A binder for this site has to cover greasy leucine, isoleucine and phenylalanine side chains on the target's helices while also accommodating the charged and polar groups scattered among them. The target here was a MarR-type helix-turn-helix protein from Paenibacillus, and the binder was a 77-residue helical minibinder. Nothing was measured: the structures were predicted, and every statement about binding was inferred from them.

Target sequence: MVRKFVKERDKVEVEGISLPGLLVLQKMCREGKQRLGDLAEELDFTSGAVTGLCDKLEKKALAQRIRSGGDRRSVWLDITPKGKEFVRRNRNVGLHGITLLFADMTEADLADIHRLFKLLIERIGQYSETLNLLAKGNAKPTDEDDNHRQGKYLSY

Starting binder: SSSSSSSRRRRRLLIFAYVAFTYLLALASGNPSLASRGQQLVVEAVEAVDDGDDDRADDLSDRAGELEQSIADEARR

Computed backbone of the complex, before any changes:
């Protein structure tokens, strides 16, 4: 399932730009210029893949490389005004894909997904607190062997 | 205005479902770093839906797309 989904994503092209290219442009709109090393790490790309992507974006004048002030080894990628317009006119591509994935789900189904995850997140917060309190109680120095064997910490 | 508000709520819920889906994909990848990223996005997305924050939901949708790409790259190795 994961590999099939990935192969279908790889077929998508937006005005000659791959989906990863669109995602990098969107990230720059959101967060500003990006250091190439950070992009490679965050997206799990090889440095060659990041370079190739940046080359394509620059060729279309959607982004450009810039060097950090005092450190020429630090290379940044920044979006151009043309790149910002590209992102704006293609703002619906991601949402249309999402809508297709969930086309058969009702609003009630979607609300249930949200509610169930919210419940799990609330329980996770209680889980760590509860376990930390239990561990502190288990470590108290009253009589180390008797306390561990008697099940004193089975009560809630 | 009522239909516009209802349309925006449905849109936020769709985005949440997508964030949750990418988290499930990250879990299936077996990569703990991707799973941790997905979990954080789900936590933030719960809040964005609760707060009715469309801008934050849109940001989370984009970040989930980045995680999905990272999952895809992991699967190709």
């Amino acid at each position: 399932m994961v590999r099939k989904f990935v192969k279908e994503r790889d077929k998508v092209e937006v005005e000659g730009i791959s989906l990863p290219g669109l995602l990098v442009l969107q990230k720059m709109c959101r967060e500003g210029k990006q250091r190439l090393g950070d992009l490679a790490e965050e997206l799990d790309f090889t440095s060659g893949a990041v370079t190739g992507l940046c080359d394509k974006l620059e060729k279309k004048a959607l982004a450009q490389r810039i060097r950090s002030g005092g450190d020429r080894r630090s290379v940044w990628l920044d979006i151009t005004p043309k790149g910002k317009e590209f992102v704006r006119r293609n703002r619906n591509v991601g949402l249309h894909g999402i809508t297709l994935l969930f086309a058969d789900m009702t609003e009630a189904d979607l609300a249930d997904i949200h509610r169930l995850f919210k419940l799990l997140i609330e329980r996770i917060g209680q889980y760590s607190e509860t376990l930390n309190l239990l561990a502190k109680g288990n470590a108290k120095p009253t009589d180390e062997d008797d306390n561990h064997r008697q099940g004193k910490y089975l009560s809630y | 205005s009522s239909s516009s508000s209802s349309s925006r709520r449905r849109r936020r819920l769709l985005i949440f479902a997508y964030v949750a889906f990418t988290y499930l994909l990250a879990l299936a990848s077996g990569n703990p770093s991707l799973a941790s990223r997905g979990q954080q996005l789900v936590v933030e997305a719960v809040e964005a839906v609760d707060d009715g924050d469309d801008d934050r939901a849109d940001d989370l949708s984009d970040r989930a797309g980045e995680l999905e790409q990272s999952i895809a790259d992991e699967a190709r190795r």

In the starting model, binder helices 1 and 2 lay against a largely hydrophobic target surface that included F102, L110 and F117. Helix 3 ran along a more polar stretch, near target R9, K27, R30 and D44. Each variant was compared with the reference, meaning the best design up to that point. Substitutions always refer to the binder.

G65→W, in helix 3, made predicted binding stronger. The glycine had only grazed target R9 and L23, whereas the tryptophan lay against target L19, L23 and G94 and hydrogen bonded to Q26. An indole offers a broad nonpolar face plus an NH donor, which probably suited this leucine-lined patch with a polar edge. Binder R37 also gained a salt bridge to target D44. This variant became the reference.

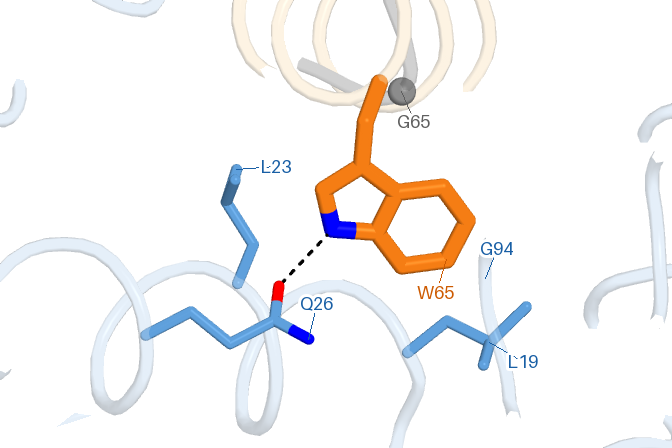
G65→W beside target L19, L23, Q26 and G94, with the old residue in gray, the new one in orange and target residues in blue. Each close-up shows one of several predicted models, with close polar atoms joined by dashes; the description keeps to bonds found in a majority of the models.

R11→N + F16→W + F21→L + V46→I, spanning helices 1 and 2, gave weaker predicted binding. The complex could not be modelled reliably, so the new contacts were unknown. In the reference, binder F16 had rested on target I113, H114 and F117, F21 on target F5, L101 and F102, and V46 on target K118, while R11 hardly reached the target. Reshaping several hydrophobic contacts at once may have spoiled the fit, but no single substitution could be blamed. None was kept.

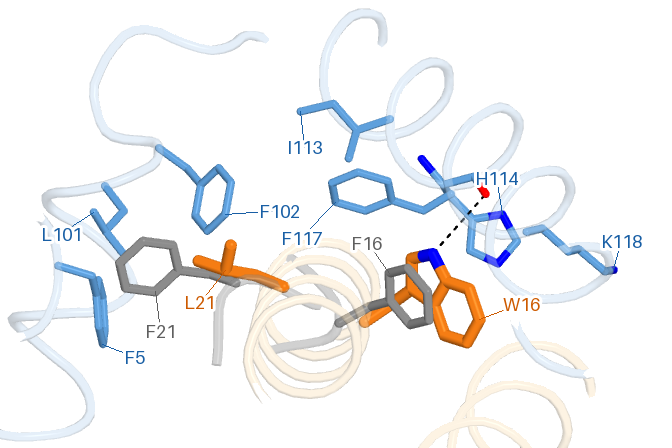
F16→W and F21→L with target F5, L101, F102, I113, H114, F117 and K118.

With A72→Y in helix 3, predicted binding was stronger. The alanine had just brushed target V6 and R9. The tyrosine spread across target F5, V6, R9, D10 and P20 and hydrogen bonded to D10, so it plausibly helped by covering more surface while offering a hydroxyl to the acid. Although binder F21 lost touch with target F5, the substitution was carried forward.

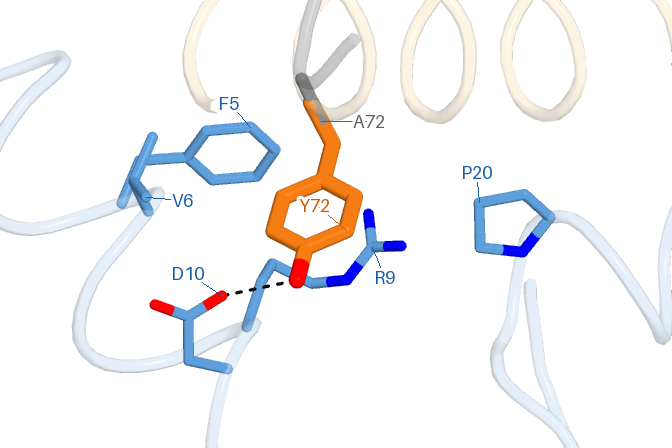
A72→Y with target F5, V6, R9, D10 and P20.

A20→Y, in helix 1, left predicted binding much weaker. The alanine had sat against target F117, and the tyrosine touched both F117 and I113. The added contact did not explain the loss; one possibility was that a methyl group already filled the space and a ring crowded the helices. The reference kept its alanine.

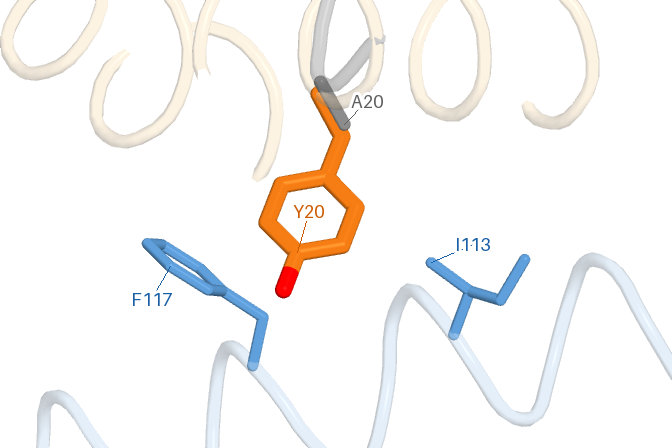
A20→Y with target I113 and F117.

D62→E + Y72→A + D73→N + A75→V, all in helix 3, produced stronger predicted binding. Binder D62 had lacked a steady partner, but the longer glutamate formed a salt bridge with target R30. Binder N73 kept the aspartate's contact with target F45, added D44 and hydrogen bonded to the backbone of L43; a neutral amide should be more comfortable than a carboxylate next to that acid. Binder V75 nestled against target V2, R3 and V6, where alanine had made only glancing contact.

Meanwhile, position 72 gave up the tyrosine's contacts except for target V6, and binder W65 lost its hydrogen bond to target Q26. The tyrosine was thus dispensable in this combination, though the contribution of each substitution could not be separated. All four entered the reference.

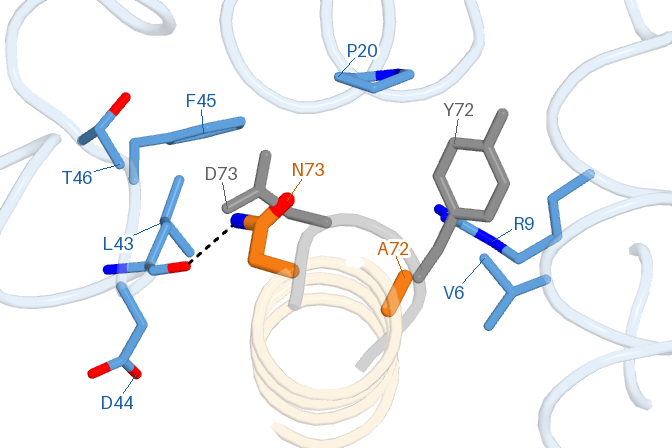
Y72→A and D73→N with target V6, R9, P20, L43, D44, F45 and T46.

Q69→T, in helix 3, left predicted binding about the same. Threonine preserved the glutamine's hydrogen bond to target R9 and its contacts with P20 and L23, but did not reach F45. A shorter polar side chain seemed able to do most of the job. The reference retained glutamine.

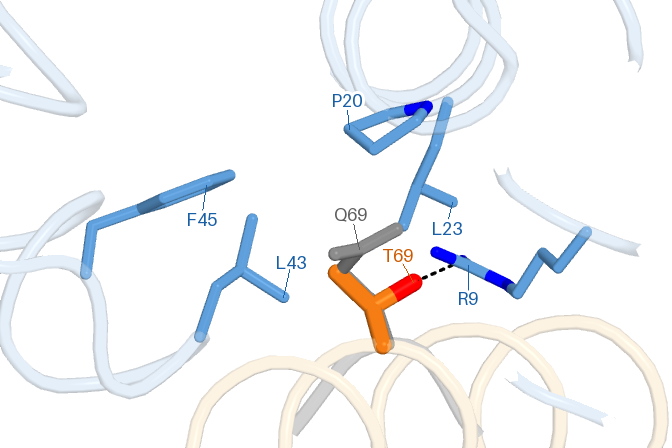
Q69→T with target R9, P20, L23, L43 and F45.

When A20→Y was tried on the updated reference, predicted binding was weaker. As before, the tyrosine added target I113 to the alanine's contact with F117. A loss on both backgrounds supported the inference that this spot had little room for a large side chain, and the substitution was dropped.

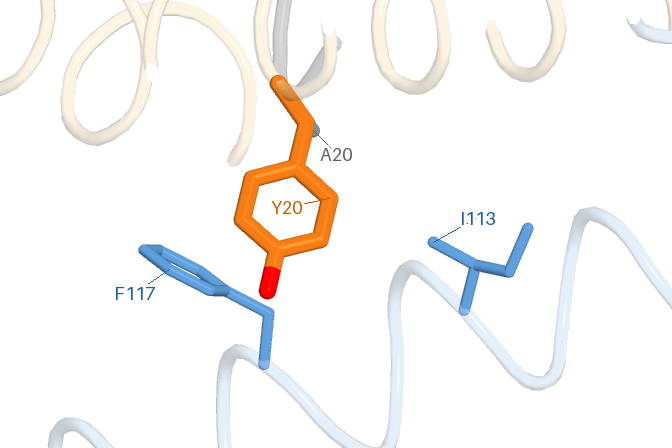
A20→Y on the updated reference, with target I113 and F117.

Predicted binding became stronger with S61→G in helix 3. The serine had no consistent target contact, and the glycine only skimmed target L95. Elsewhere, binder Y18 gained contacts with target L95 and F102, and binder R10 hydrogen bonded to the backbone of target A103, while a few contacts of binder F21 and W65 were lost. Glycine usually costs helix stability, but removing the side chain may have let the surfaces settle together differently. The local contacts offered no direct explanation. This became the new reference.

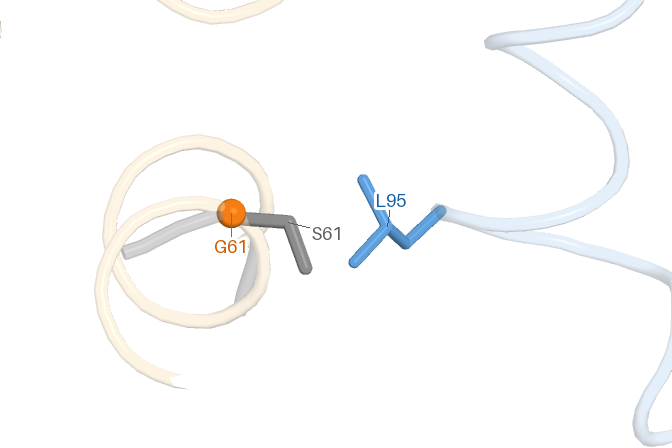
S61→G with target L95.

S70→A, also in helix 3, made no appreciable difference to predicted binding. The serine had hydrogen bonded to target D44 and the backbone of L43, while the alanine merely touched L43. The salt bridge from binder R37 to target D44 disappeared too. These polar links may have been worth little overall, since they compete with water. Serine stayed.

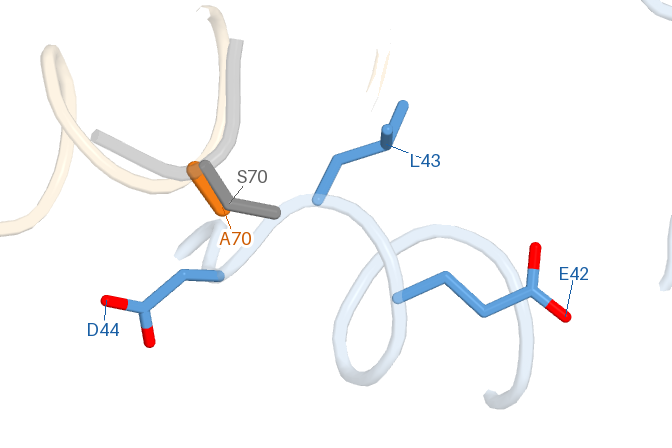
S70→A with target E42, L43 and D44.

E66→P, in the middle of helix 3, resulted in weaker predicted binding. The glutamate had formed salt bridges with target K27 and R30 and touched L43, although it also lay near the like-charged E31. Proline contacted only target E42. It removed the charge pairing and, lacking a backbone NH, probably strained the helix; either effect could have caused the loss. It was not adopted.

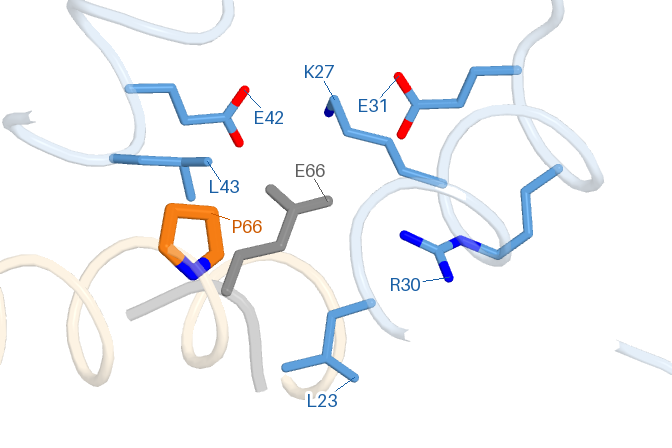
E66→P with target L23, K27, R30, E31, E42 and L43.

After L34→F in helix 2, predicted binding was essentially unchanged. The leucine had scarcely reached target D44, and the phenylalanine made fuller contact with it. A nonpolar ring has little to offer a carboxylate, which may be why the contact brought no benefit. The reference was left alone.

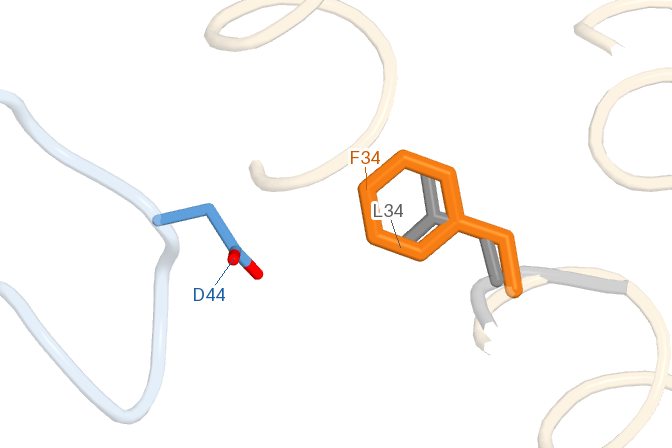
L34→F with target D44.

R10→E + F16→Q + F21→W + N73→W made predicted binding much weaker. In helix 1, binder R10 had hydrogen bonded to the target backbone at A103 and M105, whereas the glutamate put a negative charge near target E107. Binder Q16 hydrogen bonded to target H114 but gave up the phenylalanine's contacts with I113 and F117. Binder W21 kept target F5 and traded F102 for M1.

In helix 3, binder W73 touched target F45 and A49 but lost the asparagine's hydrogen bond to the L43 backbone. Charge repulsion, reduced hydrophobic burial and lost hydrogen bonds were all plausible causes that this variant could not distinguish. The whole set was discarded.

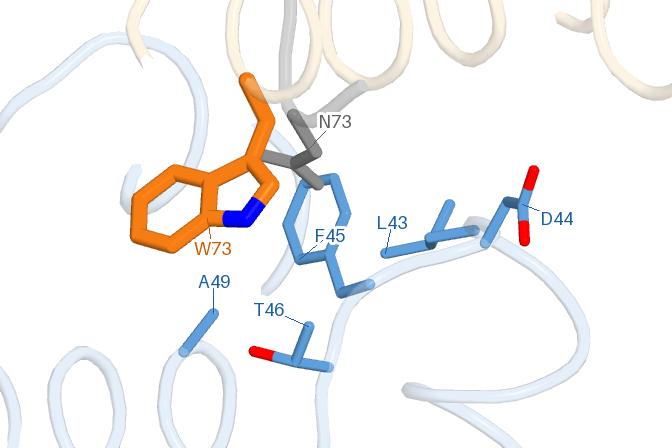
N73→W with target L43, D44, F45, T46 and A49.

Q69→T, repeated with glycine now at binder position 61, gave predicted binding on a par with the reference. Threonine held the hydrogen bond to target R9 and the contact with P20, this time losing both L23 and F45. The glutamine's extra reach again appeared to matter little, and the substitution was not taken up.

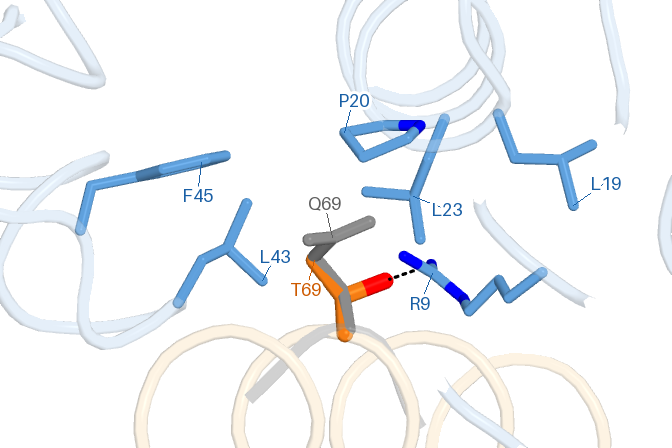
Q69→T with target R9, L19, P20, L23, L43 and F45.

F21→M, in helix 1, had no clear effect on predicted binding. The phenylalanine had bridged target F5 and F102, while the methionine touched only F102. A flexible hydrophobic chain was apparently an adequate substitute for the ring. Phenylalanine remained in the reference.

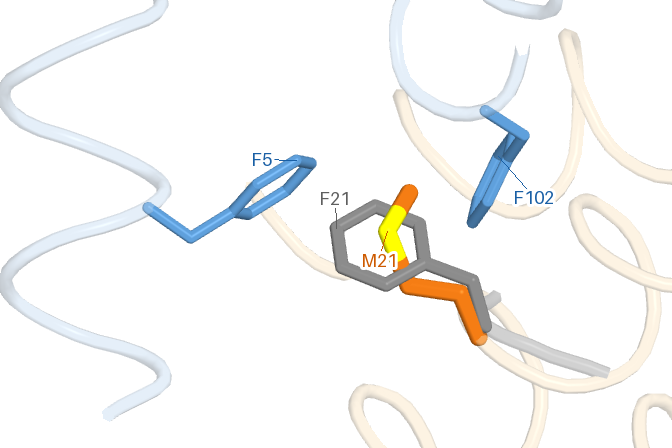
F21→M with target F5 and F102.

Predicted binding also held level with I71→L in helix 3. The leucine made firmer contact with target V2 than the isoleucine had, but exchanging these isomers near the target's N-terminus probably buried little extra surface. It was not carried forward.

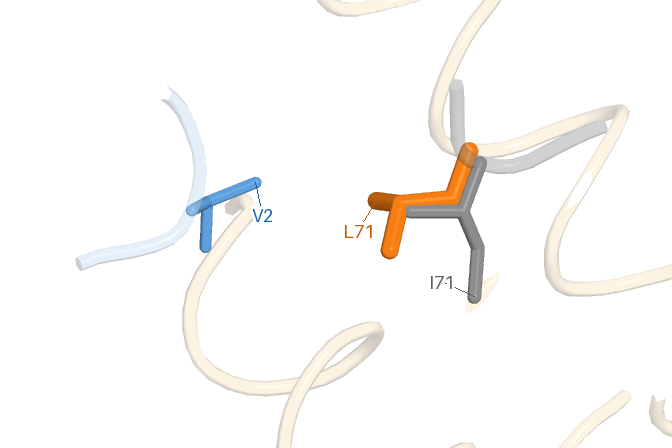
I71→L with target V2.

R77→H, at the binder's C-terminal residue, yielded similar predicted binding. The arginine had hydrogen bonded to the backbone of target D44, and the histidine leaned on target T46 instead. Chain ends tend to be mobile, so neither contact may have counted for much. Arginine was retained.

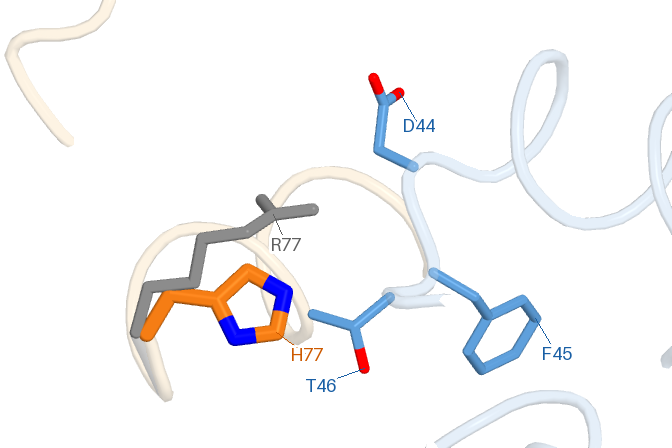
R77→H with target D44, F45 and T46.

The best design overall was the reference established by S61→G, which differed from the start by S61→G + D62→E + G65→W + D73→N + A75→V. Its predicted binding was much stronger than the starting binder's, and its interface was modelled with confidence.

Final binder: SSSSSSSRRRRRLLIFAYVAFTYLLALASGNPSLASRGQQLVVEAVEAVDDGDDDRADDLGERAWELEQSIANEVRR

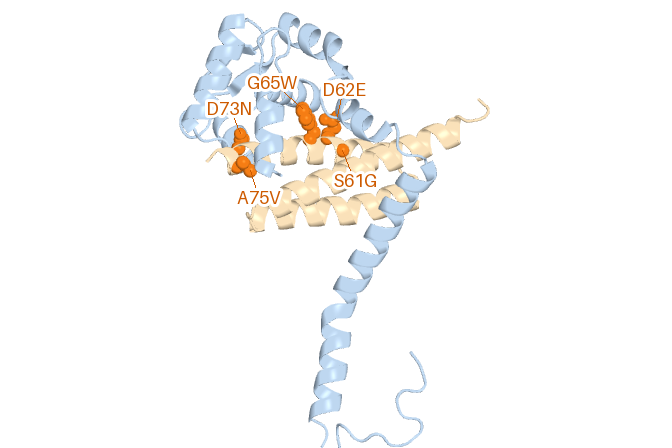
The whole final complex, with the target in pale blue, the binder in pale orange and the side chains that differ from the start as orange spheres.

For this target, the predictions favor a hydrophobic face on binder helices 1 and 2, with L13, L14, F16, Y18, F21 and V42 covering the surface around target F102, L110 and F117. Binder position 20 appears best kept small, while position 21 tolerates methionine as well as phenylalanine. In helix 3, they favor tryptophan at 65 against target L19 and L23, glycine over serine at 61, and glutamate at 66 facing target K27 and R30. Binder E62, N73 and V75 suit target R30, the L43 backbone and the V2/V6 patch respectively, although they were favored only as part of a group. Tyrosine at binder position 72 helped on one background but was not required, and positions 34, 69, 70, 71 and 77 were indifferent to the replacements tried.

The predictions argue against a bulky ring at binder position 20 and proline at 66. More tentatively, because the evidence came from combined substitutions, they discourage replacing binder F16, placing an acid near target E107, or putting tryptophan at binder position 73.